# Nanobody replacements at the surface of a CBS domain-containing protein

The nanobody covered a mixed surface of helix, strand and loop on its target, a CBS domain-containing protein from Streptosporangiales. On one side, a helix presented charged side chains around an exposed phenylalanine. Beside it ran a loop of mostly small residues, followed by a largely aliphatic patch of strands and the end of another helix. All structures and effects on binding described here came from a structure prediction model and are best read as plausible estimates, since none was measured.

Target sequence: MMRITVHDVMTKLVVAVGQDMPFKEVARVLVTHGISAVPVVDAAGRVVGVVSEGDLMRKEEFREQYHGESYRPSLRARLRRKVTMQDEDGGAKAAADTAAGLMTAPAVTVAPHASTVRAARMMDEYGVKRLIVVDEEGRLEGVVSRRDLLRAYLRDDEETRRLVVAGIPAQDRWNDRDGILVEVHDGIVTLSGYTDRRSQAQAAVHAAENLDGVVDVREDLLWRRDDVFELPFLDRP

Starting nanobody sequence: QLQLVESGGGLVQAGGSMRLSCAASRNIQYASLGWHRQAPGKQRELVANISGLTTDRADSVKGRFTISRDNTKNTVYLQMNSLKVEDTAVYYCAASNAWADSTYWGQGTQVTVSS

Predicted complex (target, then binder):
């Protein structure tokens, strides 16, 4: 069974921050790299949480409420200004906050050998669009996004056709007169043609349905004998 | 889709106490959770937030309001003590995740503090 794993689709080059990194430097990392969130790691490289623009925005909103302000431009624009400015409040509040104190913890994590289906289910269950990929010791290996998972299912039709054909015994494959013809259009697999037995047709459908990236399987197969319901003493020309 | 349902609001006399609850339809263990309020004619403001091990509150409610959560019940709470007339507002539960681009909101619950 050919299955795509999280490791196959994940982003491996991931920016992370240490848990002791101060607020201003965390904000600089997000702005400089153009990213909305960053994993937080301990000294051993183990993932302990995630710091997001949202985490920083909430911290900044409380600070601005303290100063009595009621309307603001976009928080992203305000955060960008804070990163580029030398001082506003002397940094007293910002110096007190580190990635550990800012982060959302624990992080939602997944193993690199997990299937893309399991990863998608986890994203839905926890309401996240990304998962941090960690090894058995909890060390950061990558990040997988919902978009990464979708790209795993956008296999081109010819590759999908070849994989389906590979799952069919050679003697059952289409030979311009007989056998199972495989056609794929936009991830929809159509199985047509002829088999000797109904069980061979069922096996082909089952194999195609179990292949990752297949949207739907349409059976248009004819069989010469129905061996699914055949009784030992029932013989018919 | 995460759904949030607030409860516990109502009428209370100044100086009194009230506890708001927000039940989530999914696991909130990994979420940043907060309470916002909107008084008539004013913009919605963040009142309290809980994220990981850290809580924050607006200065106007420090010493009076406490946010907490129970992950086994998928519920976040706002304990409000020493209530003032100016605390009168519709209170909204909010949940967001570090890796999500959107915030989920409840329908709101009215808190009215009478003098």
């Amino acid at each position: 069974m050919m299955r795509i794993t999280v490791h196959d689709v994940m982003t491996k080059l991931v920016v992370a921050v240490g848990q002791d990194m101060p607020f201003k430097e965390v904000a600089r990392v997000l702005v400089t790299h153009g990213i909305s969130a960053v994993p937080v790691v301990d000294a051993a490289g183990r993932v302990v949480g995630v710091v997001s623009e949202g985490d920083l925005m909430r911290k900044e909103e409380f600070r601005e409420q303290y100063h009595g302000e009621s309307y603001r431009p976009s928080l992203r624009a305000r955060l960008r200004r804070k990163v580029t400015m030398q001082d506003e409040d002397g940094g007293a509040k910002a110096a007190a906050d580190t990635a550990a104190g800012l982060m959302t913890a624990p992080a939602v994590t997944v193993a690199p050998h997990a299937s893309t289906v399991r990863a998608a289910r986890m994203m839905d269950e926890y309401g996240v669009k990304r998962l941090i990929v960690v090894d058995e010791e909890g060390r950061l290996e990558g990040v997988v996004s919902r978009r990464d998972l979708l790209r795993a299912y956008l296999r081109d039709d010819e590759e999908t056709r070849r994989l389906v054909v590979a799952g069919i015994p050679a003697q059952d494959r289409w030979n311009d007169r007989d056998g199972i013809l495989v056609e794929v259009h936009d991830g929809i697999v159509t199985l047509s043609g002829y088999t000797d037995r109904r069980s061979q047709a069922q096996a082909a459908v089952h194999a195609a349905e179990n292949l990752d990236g297949v949207v739907d399987v349409r059976e248009d197969l004819l069989w010469r004998r129905d061996d699914v319901f055949e009784l030992p003493f029932l013989d018919r020309p | 889709q995460l759904q949030l349902v607030e409860s516990g609001g109502g009428l209370v006399q100044a100086g009194g106490s009230m506890r708001l609850s927000c039940a989530a339809s999914r696991n909130i263990q990994y979420a940043s959770l907060g309470w916002h309020r909107q008084a008539p004619g004013k913009q919605r403001e963040l009142v309290a937030n809980i994220s990981g091990l850290t809580t924050d509150r607006a200065d106007s409610v420090k010493g009076r309001f406490t946010i907490s959560r129970d992950n086994t019940k998928n519920t976040v709470y706002l304990q409000m003590n020493s209530l003032k007339v100016e605390d009168t507002a519709v209170y909204y539960c909010a949940a967001s995740n570090a890796w999500a681009d959107s915030t989920y909101w409840g329908q709101g619950t009215q808190v009215t503090v009478s003098s």

Each trial made one or more replacements in the baseline, the best design up to that point, and was compared with it.

## CDR1 and CDR2 along the target's loop and helices

The double replacement N27->M/T54->L was strongly disfavored by the calculation. In the starting design, binder N27 in CDR1 had rested against target Y126, and binder T54 in CDR2 had formed a hydrogen bond to the backbone of target G101. The variant could not be placed reliably on the target, so its contacts were unknown. Leucine has no hydroxyl to offer a backbone group, which may have contributed, but the effects of the two replacements could not be separated. The starting design remained the baseline.

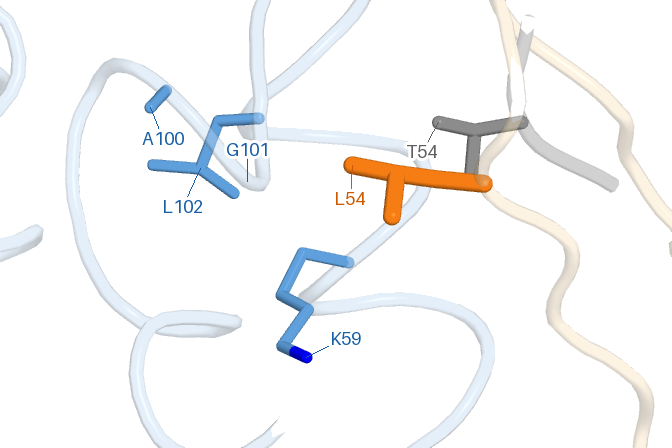
Binder T54->L beside target K59, A100, G101 and L102, with the old side chain in gray, the new one in orange and target residues in blue. These views use one predicted model apiece and draw its polar contacts as dashes; the discussion ignores those that don't recur across predictions.

With S32->A in CDR1, the modelled interaction stayed about the same. The serine had been hydrogen-bonded to target R58, whereas alanine only grazed target D55, R58 and T104. Elsewhere, binder N49 gained a hydrogen bond to R58, and binder R26 lost its salt bridge with target D124. The bond from N49 may have made up for the missing hydroxyl by giving the arginine another polar partner. The replacement was not carried forward.

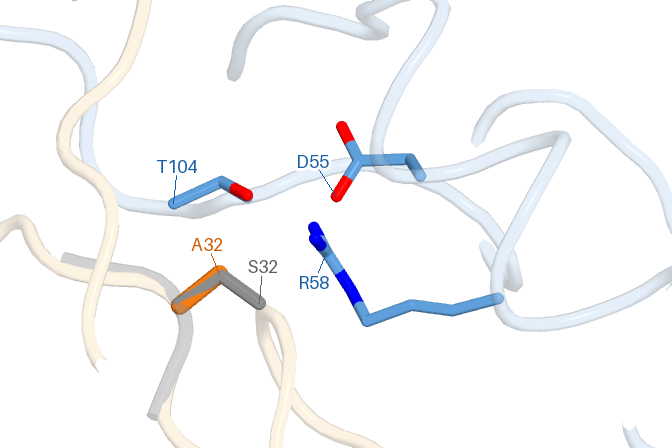
Binder S32->A with target D55, R58 and T104.

The calculation favored Q29->M/A31->S, also in CDR1, and this variant became the baseline. Before and after the change, binder residue 29 lay at the fringe of target A105 and P106, and binder residue 31 just reached target T104. The salt bridge between binder R26 and target D124 was lost, so the contacts offered no clear explanation for the gain. Methionine may suit the nonpolar ring of a proline better than glutamine does, but neither replacement was tested alone.

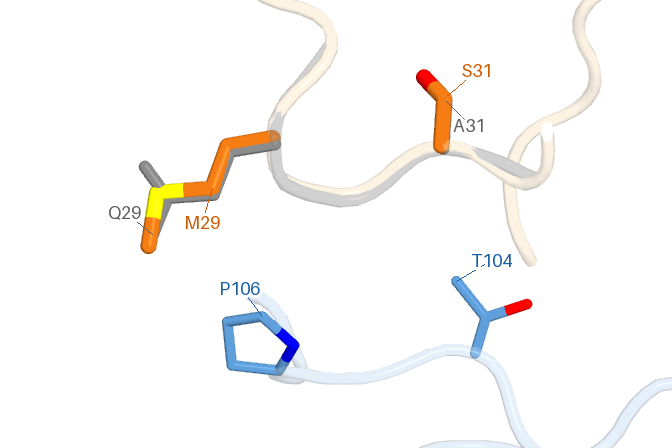
Binder Q29->M/A31->S with target T104 and P106.

R57->W in CDR2 made no appreciable difference to the modelled interaction and was not kept. Arginine and tryptophan each made only glancing contact with target F62. A large aromatic side chain near an exposed phenylalanine might be expected to stack on it, but this position seemed too peripheral for the rings to meet closely.

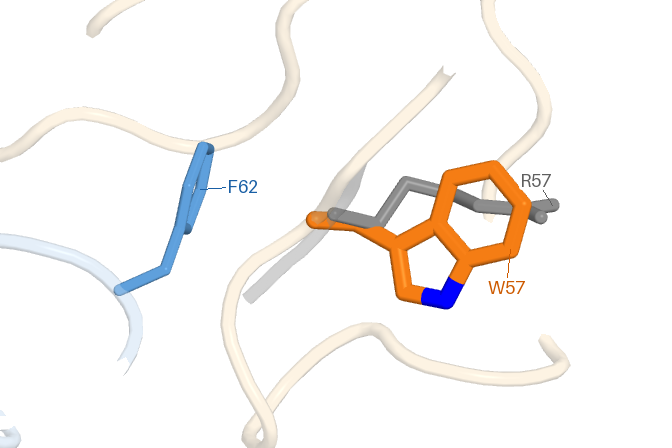
Binder R57->W next to target F62.

At the neighboring position, D56->Y made the modelled interaction much weaker, and the baseline was retained. Binder D56 had formed a salt bridge with target K59 while lying against target F62, thereby engaging both the charged and the aromatic character of the helix. No dependable binding geometry emerged for the variant. Tyrosine removed the negative charge and added a bulky ring, and either change could have upset the fit.

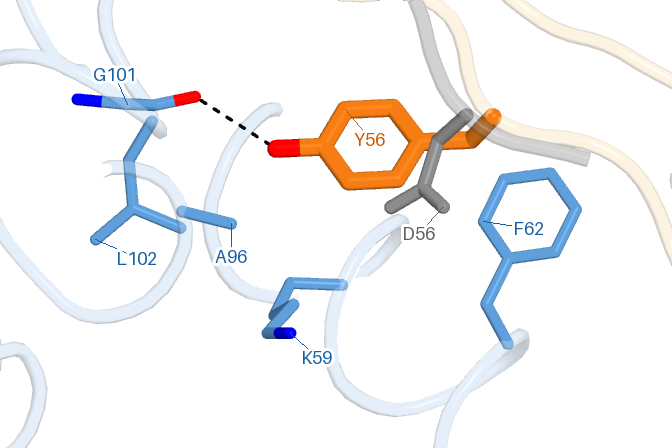
Binder D56->Y among target K59, F62, A96, G101 and L102.

## CDR3 and CDR1 around the strands and the adjoining loop

The CDR3 replacement W99->R was heavily disfavored and was set aside. In the baseline, the tryptophan had spread across target A37, P39, R130, I132 and V143, all on strands. With arginine, the position of the nanobody became uncertain. The broad indole ring probably covered this mostly nonpolar patch in a way that a flexible, charged side chain could not, and arginine would also have brought a positive charge close to target R130.

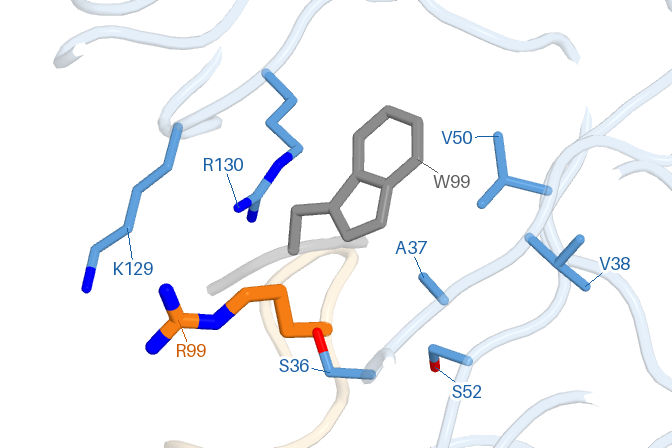
Binder W99->R, laid onto the earlier design's pose, with target S36, A37, V38, V50, S52, K129 and R130.

When R26->L/Y30->L was introduced into CDR1, the modelled interaction became far weaker, and neither replacement was kept. Binder R26 had by then only skimmed target D124 and E125, while binder Y30 had nestled against target P106, A107, V108 and Y126. The variant gave no trustworthy complex to inspect. Loss of the tyrosine seemed the likelier cause, because its ring had spanned the loop and the nearby helix, although the paired change left this unproven.

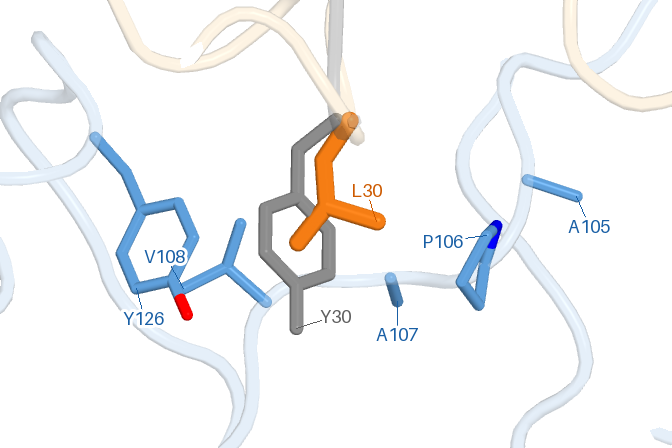
Binder Y30->L with target A105, P106, A107, V108 and Y126.

A98->H in CDR3 strengthened the modelled interaction and was carried into the baseline. Alanine had leaned only on target V50. Histidine kept that contact, extended to target T104 and A107, and formed a hydrogen bond to the backbone of target V108. Its neighbor, binder W99, gained packing against target V50 and V128 and a hydrogen bond to the backbone of target R130.

In exchange, the hydrogen bonds from binder S96 to target R58 and from binder N97 to the backbone of target Y126 disappeared, as did the salt bridge between binder D101 and target K129. Closer seating of H98 and W99 apparently outweighed these losses. Histidine offers a flat ring with polar nitrogens, a plausible match for a site where nonpolar side chains border an accessible backbone.

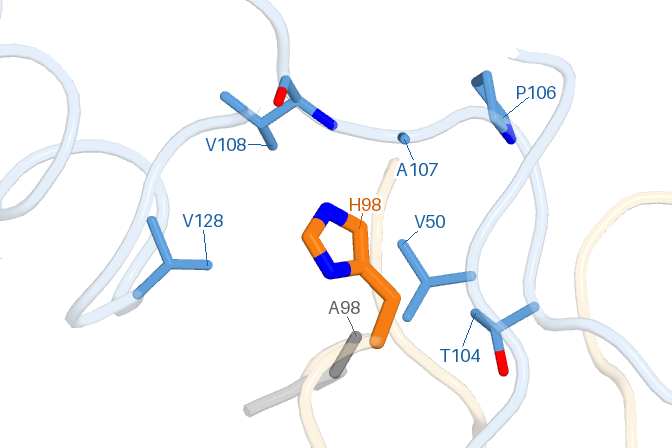
Binder A98->H with target V50, T104, P106, A107, V108 and V128.

The combination S51->I/H98->V, spanning CDR2 and CDR3, was strongly disfavored by the calculation and left the baseline unchanged. Binder S51 had sat against target T104, which binder H98 also touched. The variant could not be docked with any certainty. Valine could not reproduce the histidine's side-chain hydrogen bond to target V108, and isoleucine may have crowded T104, but the share of each replacement was unresolved.

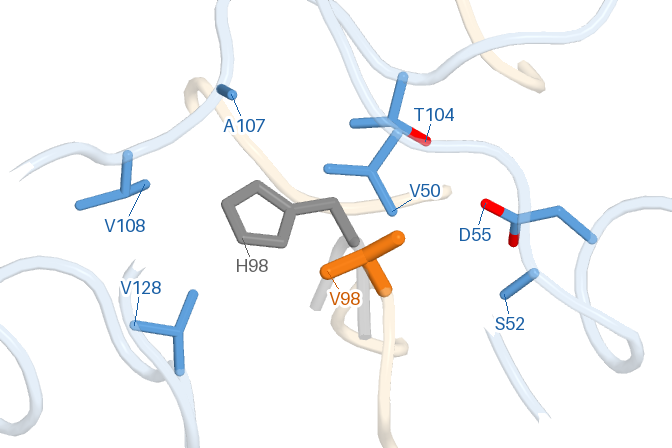
Binder H98->V with target V50, S52, D55, T104, A107, V108 and V128.

H98->F, made alone, greatly weakened the modelled interaction, so histidine stayed. The defined contacts of binder H98 with target V50, T104, A107 and V108 gave way to an uncertain arrangement. Phenylalanine preserved a flat ring but could not form the hydrogen bond. That loss was probably not the whole explanation, since alanine had been accommodated without the bond. The larger ring may also have been too bulky, or may have buried a backbone group without a partner.

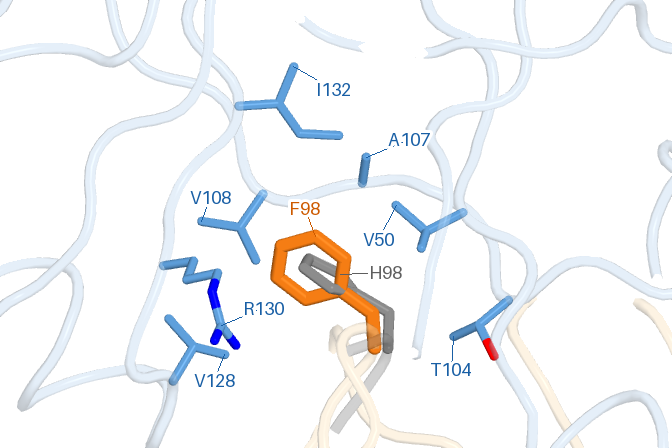
Binder H98->F with target V50, T104, A107, V108, V128, R130 and I132.

For H98->K, the calculation was likewise strongly unfavorable, and the baseline stood. Histidine had fitted between target V50 and the loop, whereas the lysine variant had no well-defined placement. Lysine can donate hydrogen bonds, but it is long and charged, and burying its amino group among valines would probably be costly. Of the residues tried here, only histidine combined a compact ring, a polar edge and a mostly neutral state.

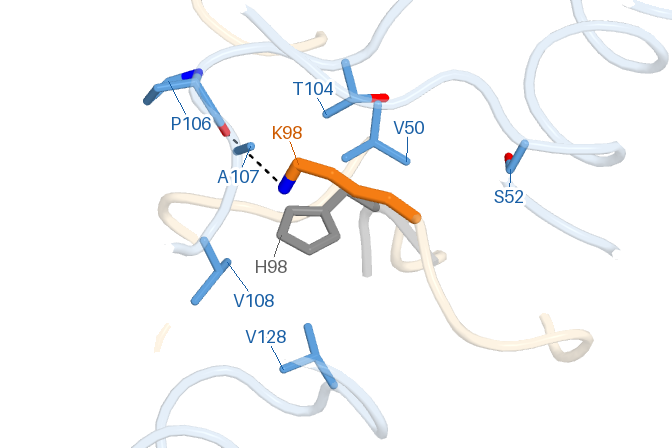
Binder H98->K with target V50, S52, T104, P106, A107, V108 and V128.

## The charged helix and its neighboring surfaces

The modelled interaction got weaker with D56->K in CDR2, and the aspartate was retained. Lysine still lay against target F62, but the salt bridge with target K59 was gone, leaving like charges near each other. Together with the tyrosine variant, this suggested a preference for an acidic residue at binder position 56. Charge reversal cost less than tyrosine had, so shape probably mattered as well, with a flexible chain easier to accommodate than a rigid ring.

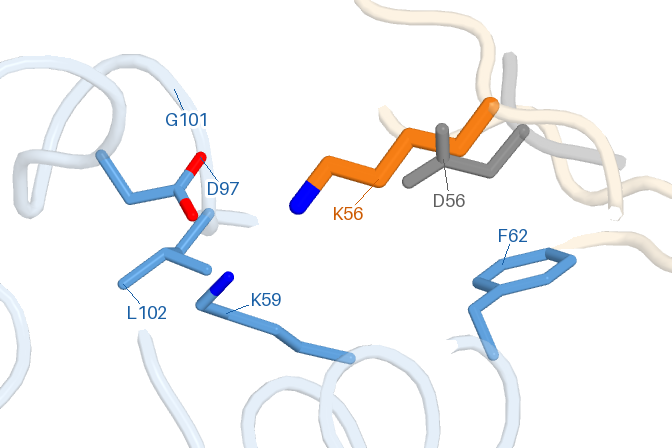
Binder D56->K among target K59, F62, D97, G101 and L102.

In the binder's CDR3, A100->G was favored by the calculation and entered the baseline. Both alanine and glycine only brushed target S52, so the direct contacts did not account for the result. Glycine permits backbone angles that are unfavorable for other residues, and it may have eased the turn following binder H98 and W99.

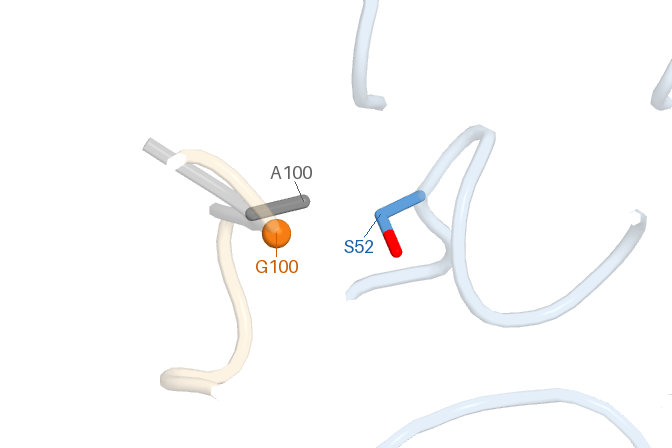
Binder A100->G next to target S52.

In the binder's CDR2, G52->W left the modelled interaction far weaker and was not adopted. Glycine had scarcely reached target A105, whereas tryptophan pressed against target M103, A105 and P106. The added contact did not explain the decline. The bulky side chain may have strained a turn that needed glycine, or hindered the seating of the other loops.

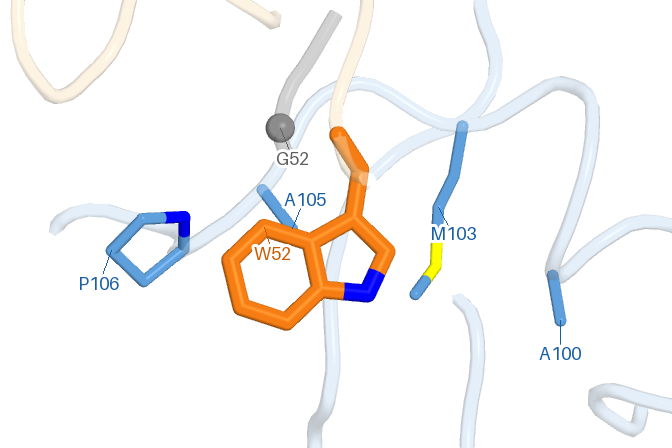
Binder G52->W with target A100, M103, A105 and P106.

## The interface as a whole

The best design of the series carried Q29->M/A31->S/A98->H/A100->G, and the calculation favored it by a wide margin over the starting nanobody. Its interface was predicted with confidence.

Final nanobody sequence: QLQLVESGGGLVQAGGSMRLSCAASRNIMYSSLGWHRQAPGKQRELVANISGLTTDRADSVKGRFTISRDNTKNTVYLQMNSLKVEDTAVYYCAASNHWGDSTYWGQGTQVTVSS

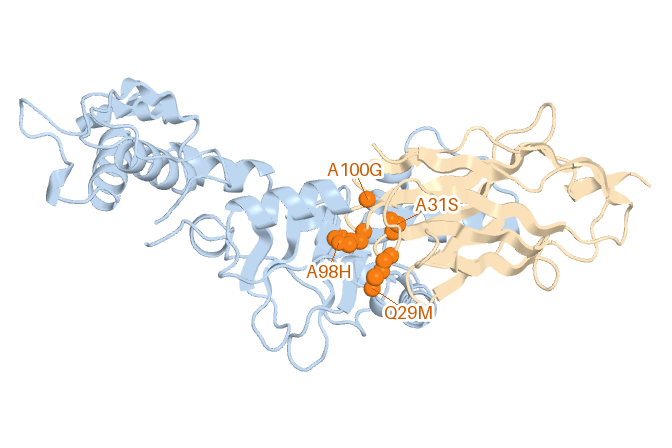
The whole final complex, with the target in pale blue, the binder in pale orange and the side chains that differ from the start as orange spheres.

In this complex, binder W99 covered target A37, V50, V128, R130, I132 and V143, while binder N97, H98 and W99 formed hydrogen bonds to the target backbone at G127, V108 and R130, respectively. In CDR1, M29 now rested on target P106, and Y30 linked that loop to target Y126. On the charged helix, binder N49, D56, A58 and the framework residue L46 surrounded target F62, although only D56 among them had been varied.

For this target, the predictions favored a binder with a broad aromatic side chain at position 99 over the strands, a histidine at 98 reaching the loop backbone, and an acidic residue at 56 opposite target K59. They also favored glycine at binder positions 52 and 100 and, on the evidence of paired replacements only, tyrosine at 30 and methionine at 29 together with serine at 31. Binder positions 32 and 57 tolerated the replacements tried without benefiting from them. The predictions argued against positive charge at binder positions 56, 98 and 99, and against bulky aromatic rings at 52, 56 and 98.